Target, a gammaproteobacterial peptide methionine sulfoxide reductase: MTGTPIQTRPARDMARPLPEGSFTVFLRGRPITATLTPRARRAAEALGAAMVVEMELFFSCLLRKRLRFHQADTAPESVLEPVELYPGLSLLFRPIVAEVCNIDTLEGEPPVRTMPAKRADAFIPKWVSIDHRSGDWVGEFGY

Starting minibinder, 66 residues: DKYERQRKLAAEFMRIVFKVAQGEDVRDEIDELLDEAKEAKRESKDDPEILEFYELAIEILENLLN

Predicted complex (target, then binder):
């Protein structure tokens, strides 16, 4: 009777609505307003394997933010533990610092290191927006 | 060299970022750099990459003051 856990997730109640697509998650106690479009929610429900959404803040002479999407088993290490956005979809913040400041080396990936976790909290974004279009995950984050 | 001002401001920005990461109170330094970044943004309208740097720096600095 109890040999195989049966997923009792809301999937059997697939009509249960999320009111507006915006909701709050907490990363190290800091609130983040997350928005998943209807397309993004459908894509998340169809995932065959867990995925991680990386909010990458790159501190250099060019200062960049980039939302990246990884299969969970290939996601980069982060000093901040991920938080769940949706079943099978987690969010992490990765503040990274270029070891050298050289605008002329914009091609490729310069050497980087992750900011120490103790005070990375100050740079945690306030919102993230995720969509899925034409087979691709897309999105942005900000303050 | 069109990047000279950006590199100087980026160095100041990074000093503030590291101090904040270490828990230091740098509100006056943030206010001063924010003013400088806004001025530099106004003078950089012709270069999208430089403008993008200042826009994000301002966004982060303003967030740190909140």
């Amino acid at each position: 009777m109890t040999g195989t856990p049966i997923q009792t997730r809301p999937a059997r109640d697939m009509a249960r609505p999320l009111p507006e697509g915006s909701f709050t998650v907490f990363l190290r106690g800091r609130p983040i307003t997350a928005t998943l479009t209807p397309r993004a929610r459908r894509a998340a429900e169809a995932l065959g394997a867990a995925m991680v959404v990386e909010m990458e803040l790159f501190f250099s002479c060019l200062l960049r933010k980039r939302l990246r999407f990884h299969q969970a088993d290939t996601a980069p290490e982060s000093v901040l533990e991920p938080v769940e956005l949706y079943p099978g979809l987690s969010l992490l913040f990765r503040p990274i610092v270029a070891e050298v400041c050289n605008i002329d080396t914009l091609e490729g990936e310069p050497p980087v290191r992750t900011m120490p976790a103790k005070r990375a909290d100050a740079f945690i974004p306030k919102w993230v927006s995720i969509d899925h279009r034409s087979g691709d995950w897309v999105g942005e984050f900000g303050y | 060299d069109k990047y000279e001002r950006q590199r100087k401001l980026a160095a100041e920005f990074m000093r503030i970022v590291f101090k904040v990461a270490q828990g230091e109170d740098v509100r006056d330094e943030i206010d001063e750099l924010l003013d400088e970044a806004k001025e530099a943004k106004r003078e950089s309208k012709d270069d999208p990459e430089i403008l993008e740097f200042y826009e994000l720096a301002i966004e982060i600095l303003e967030n740190l003051l909140n």

The site comprised target strand and loop residues from Leu57 to Lys65 and Val97 to Ile103, a stretch from Arg113 to Lys126 that includes helical Ala122 and Phe123, and the terminal Gly142 and Tyr143. The binder met it with helices 1 and 3, to which most of the mutations were made. All structures and changes in binding were computed, and none was measured.

With p.Leu64Ala engineered into the binder, the target was predicted to find it a far looser partner. Leu64, on helix 3, had packed against target Ala122 and Phe123, whereas alanine only grazed Ala122. Binder Glu59 also lost its salt bridge to target Lys65. The methyl side chain was probably too short to cover this hydrophobic patch.

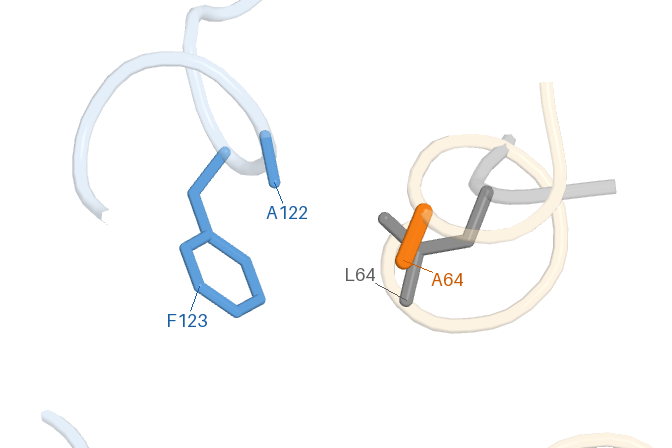
p.Leu64Ala beside target Ala122 and Phe123, with the old side chain gray, the new one orange and target residues blue. These views use one predicted model apiece and draw its polar contacts as dashes; only those that persist from model to model count as bonds in the text.

For p.Glu49Ala, the prediction was no real difference in affinity. Neither side chain at this helix 3 position made steady contact with the target, so the carboxylate appeared dispensable.

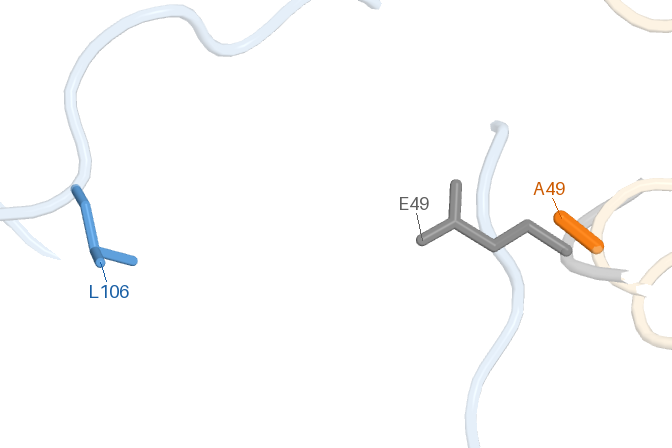
p.Glu49Ala with target Leu106.

The p.Ala57Pro variant was modelled to bind about as strongly as the working design. Proline, in helix 3, packed against target Leu63, which alanine had only brushed, and binder Ala21 gained a backbone hydrogen bond to target Arg119. Lost contacts with target Cys61 and Ile103 may have offset these gains. The starting sequence remained the working design.

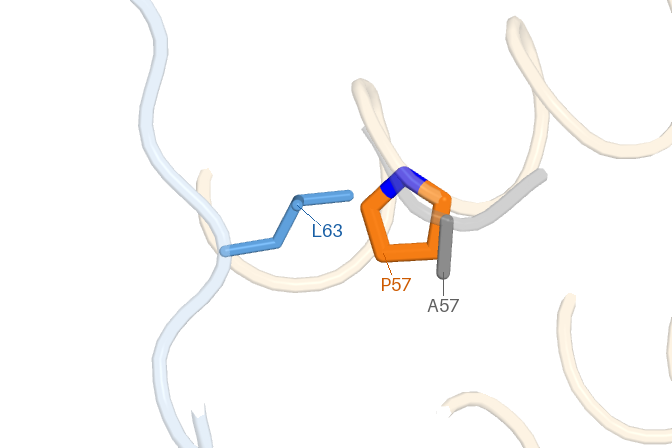
p.Ala57Pro with target Leu63.

Through p.Asn63His, the predicted interaction was reinforced. Asn63, on helix 3, had hydrogen-bonded to target Lys126 and packed against Tyr143. Histidine packed against both and hydrogen-bonded to the backbone of target Ala122, while binder Arg7 gained contact with target Ile103. The imidazole ring probably suited this spot by combining a flat packing surface with hydrogen-bonding nitrogens. This variant became the working design.

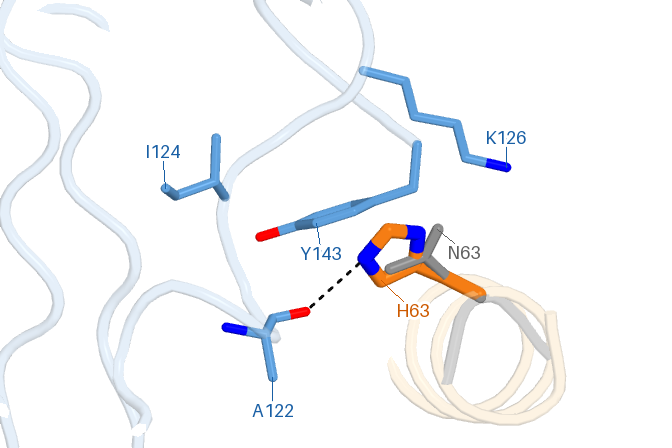
p.Asn63His among target Ala122, Ile124, Lys126 and Tyr143.

Introducing p.Val17Ile left the binder an essentially unchanged partner in the prediction. The longer helix 1 side chain kept valine's contacts with target Phe59 and Phe123 and also reached Met115. Elsewhere, binder Met14 and Phe18 gained packing while Arg7 and Ile60 lost some, suggesting that contact was merely redistributed.

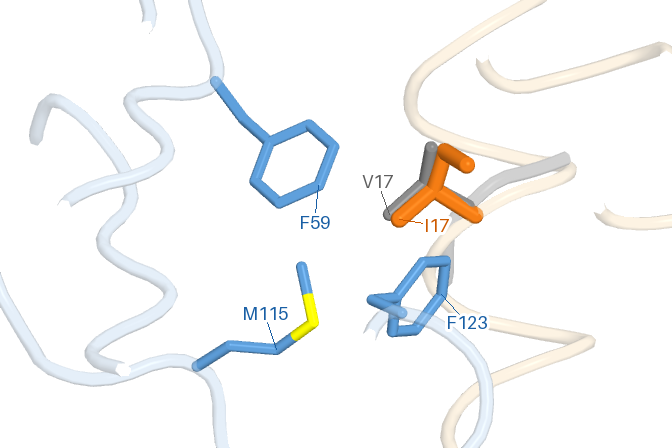
p.Val17Ile with target Phe59, Met115 and Phe123.

The reading for p.Val20Ala was a probable loss of affinity. Val20, on helix 1, had rested against target Phe123, and alanine made no steady contact. As at binder position 64, shortening a side chain next to this aromatic ring appeared costly.

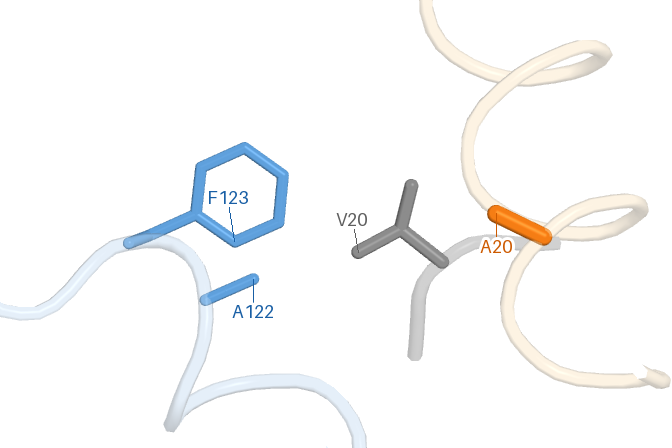
p.Val20Ala with target Ala122 and Phe123.

On evaluation, p.Ala11Pro + p.Ala21Gly was predicted to bind more strongly than the working design. Both lay in helix 1, and position 11 made no steady target contact before or after. Gly21 kept alanine's backbone hydrogen bond to target Arg119 and added one to Lys118, perhaps because losing the methyl group let the backbones fit more closely. Binder Arg7 gained a salt bridge to target Asp104, and binder Gln22 a hydrogen bond to the backbone of target Pro116, although binder Ile60 lost some packing. Neither mutation was tested alone, and both entered the working design.

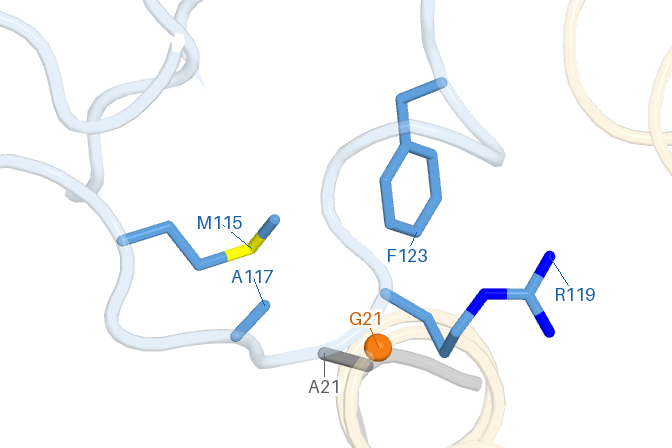
p.Ala21Gly with target Met115, Ala117, Arg119 and Phe123.

With p.Arg7Gly + p.Ala57Glu, the modelled interaction was undermined. Glycine at position 7 of helix 1 gave up arginine's packing on target Ile103 and its salt bridge to Asp104, and the backbone bonds of binder Gly21 also disappeared. Glu57, like alanine, only skimmed target Leu63. Lost packing, helix destabilization by glycine, or a charge near leucine could each have contributed.

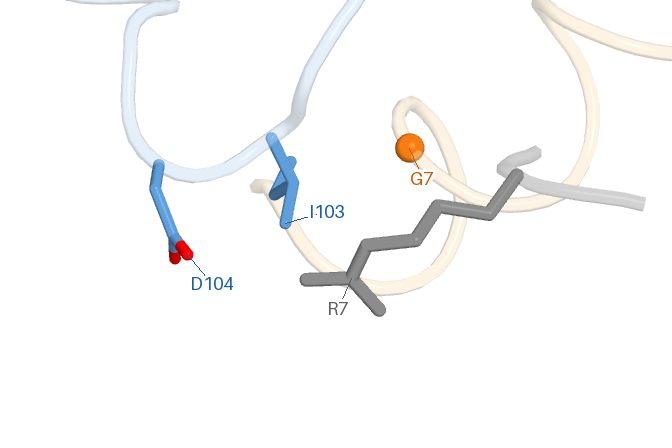
p.Arg7Gly with target Ile103 and Asp104.

Given p.Leu64Met, the target was expected to find the binder a looser partner. Methionine retained contact with target Phe123 but not Ala122, and a new hydrogen bond from binder His63 to the backbone of target Ile124 did not compensate. Together with the alanine result, this suggested that leucine's branched shape mattered as well as its hydrophobicity.

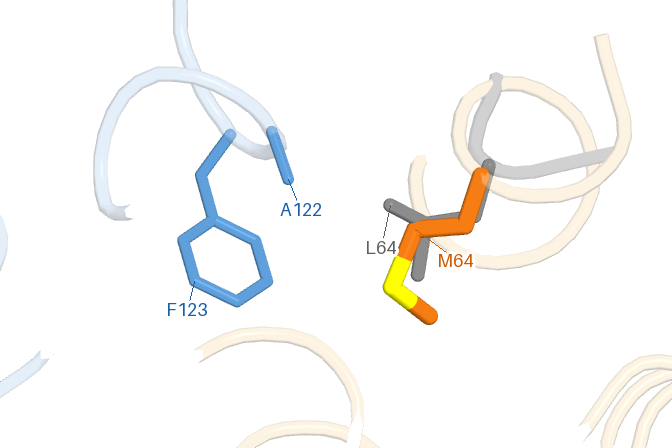
p.Leu64Met with target Ala122 and Phe123.

The forecast for p.Arg7Tyr + p.Phe13Met + p.Ile60Gly + p.His63Gln was a large loss of affinity. The replaced residues had engaged target Ile103 and Asp104 (Arg7), Phe59 and Leu63 (Phe13), Leu57 (Ile60), and Ala122, Lys126 and Tyr143 (His63). The variant could not be placed reliably on the target, so its contacts were unknown and no single mutation could be blamed.

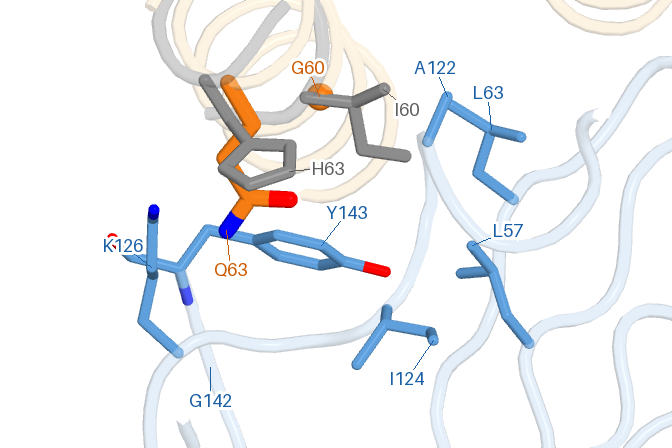
p.His63Gln and p.Ile60Gly, laid onto the earlier design's pose, with target Leu57, Leu63, Ala122, Ile124, Lys126, Gly142 and Tyr143.

The p.Arg7Leu + p.Glu49Met variant was computed to bind about as well as the working design, and was not retained. Leu7 preserved packing on target Ile103 without the Asp104 salt bridge. Met49 packed against target Leu62, whereas glutamate had only grazed Leu106. Either the salt bridge contributed little or the new packing made up for it.

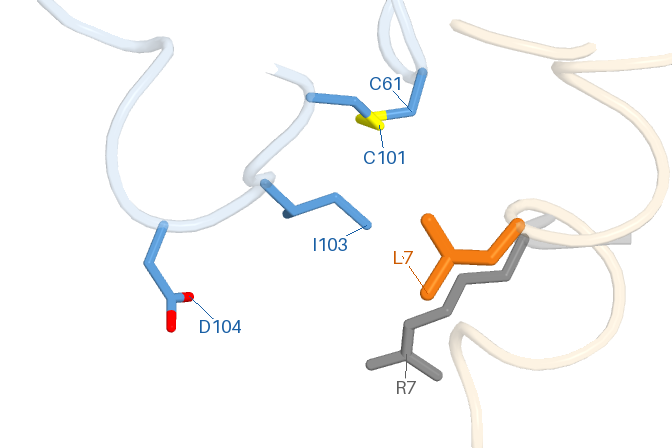
p.Arg7Leu with target Cys61, Cys101, Ile103 and Asp104.

Owing to p.Ala10Leu + p.Val20Ile, the predicted interaction was severely weakened. In helix 1, Ala10 had packed against target Cys61, but leucine met Ser60 instead. Ile20 lost valine's contact with target Phe123 and only brushed Ala122. Binder Gln6 lost its hydrogen bond to the target Cys61 backbone, and Arg7 its salt bridge. Added bulk at either position may have displaced the helix.

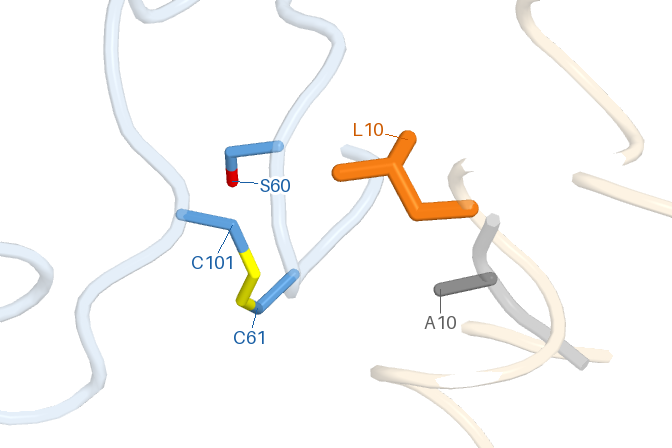
p.Ala10Leu with target Ser60, Cys61 and Cys101.

With p.Glu59Lys in place, the binder was predicted to be much the same partner as before. Glu59, on helix 3, had formed a salt bridge with target Lys65 and both packed against Tyr143 and hydrogen-bonded to its backbone. Lysine made only glancing contact with Tyr143, while binder Pro11 and Met14 gained packing. The tolerated charge reversal suggested that the salt bridge was not essential. Glutamate was kept.

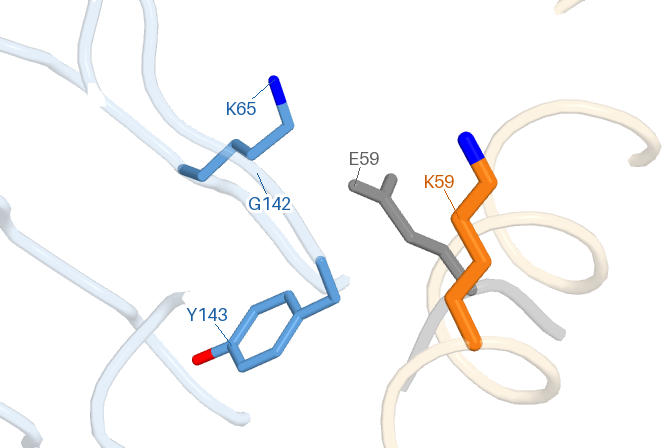
p.Glu59Lys with target Lys65, Gly142 and Tyr143.

For p.Ala10Asn, a loss of affinity was the likely outcome. Asparagine only skimmed target Ser60 and Cys61, where alanine had packed against Cys61. As with leucine here, binder Gln6 lost contact with target Ile103 and Arg7 lost its salt bridge. The position seemed to offer little room for anything beyond a methyl group.

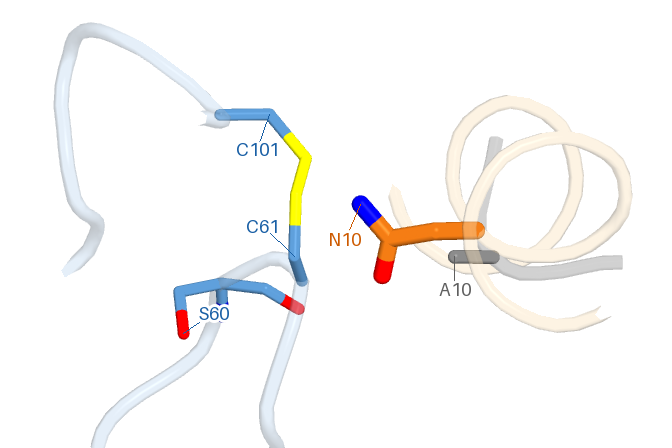
p.Ala10Asn with target Ser60, Cys61 and Cys101.

When evaluated, p.Gly21Arg + p.Glu59Tyr was predicted to bind far more weakly than the working design. No dependable bound arrangement emerged to compare with Gly21's backbone bonds to target Lys118 and Arg119, or Glu59's contacts with Lys65 and Tyr143. A bulky, positive arginine might have crowded or repelled that basic target loop, but the tyrosine could not be excluded as a cause.

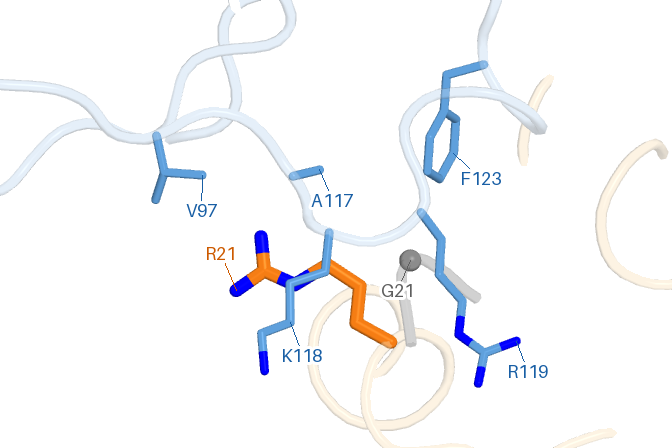
p.Gly21Arg with target Val97, Ala117, Lys118, Arg119 and Phe123.

With p.Lys8Arg + p.Phe18Met + p.Phe53Tyr + p.Asn66Glu, the computed interaction was strengthened. In helix 1, position 8 remained out of contact, while flexible Met18 packed against target Val97, Arg113 and Pro116, where Phe18 had held no steady contact in the working design. Tyr53, on helix 3, preserved phenylalanine's packing on target Cys61, Leu62 and Leu63. Terminal Glu66 formed a salt bridge with target Lys126, which asparagine had not engaged. The gain came despite losing the Arg7 salt bridge and the backbone bonds to target Lys118 and Pro116. Individual contributions were unresolved, and all four mutations were carried forward.

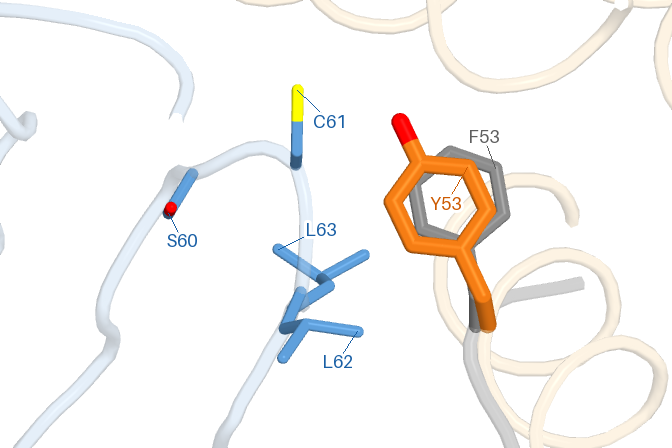
p.Phe53Tyr with target Ser60, Cys61, Leu62 and Leu63.

This last variant was the best design overall. It was predicted to bind far better than the starting sequence, through a confidently modelled interface.

Final sequence: DKYERQRRLAPEFMRIVMKVGQGEDVRDEIDELLDEAKEAKRESKDDPEILEYYELAIEILEHLLE

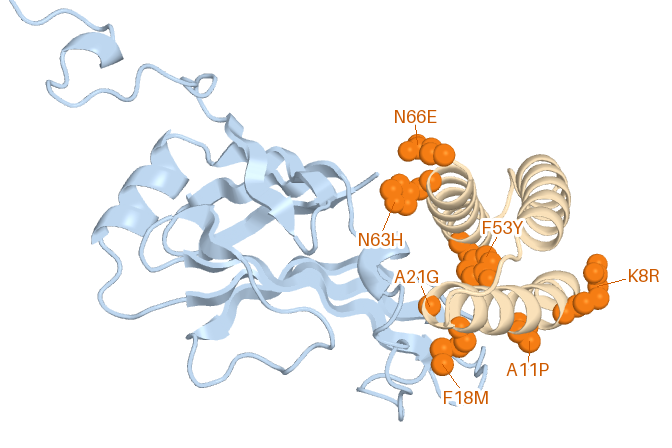
The final complex, with the target pale blue, the binder pale orange and side chains that differ from the start as orange spheres.

Overall, the predictions favored a closely fitted hydrophobic face, with binder Leu64 and Val20 against target Phe123 and small Ala10 against target Cys61. Binder Phe13, Met14, Val17, Leu56, Ile60 and an aromatic residue at position 53 covered the surface around target Phe59 and Leu63, although most of these were not varied alone. Histidine was favored at position 63, between target Ala122, Lys126 and Tyr143. Gly21 against the target Arg119 backbone, Met18 near target Val97 and Glu66 beside target Lys126 were supported only in combination with other mutations. The salt bridges of binder Arg7 and Glu59 appeared expendable. The predictions argued against shortening positions 20 or 64, exchanging Leu64 for methionine or enlarging Ala10, and, less certainly, against glycine at 7 or 60 and a bulky positive residue at 21.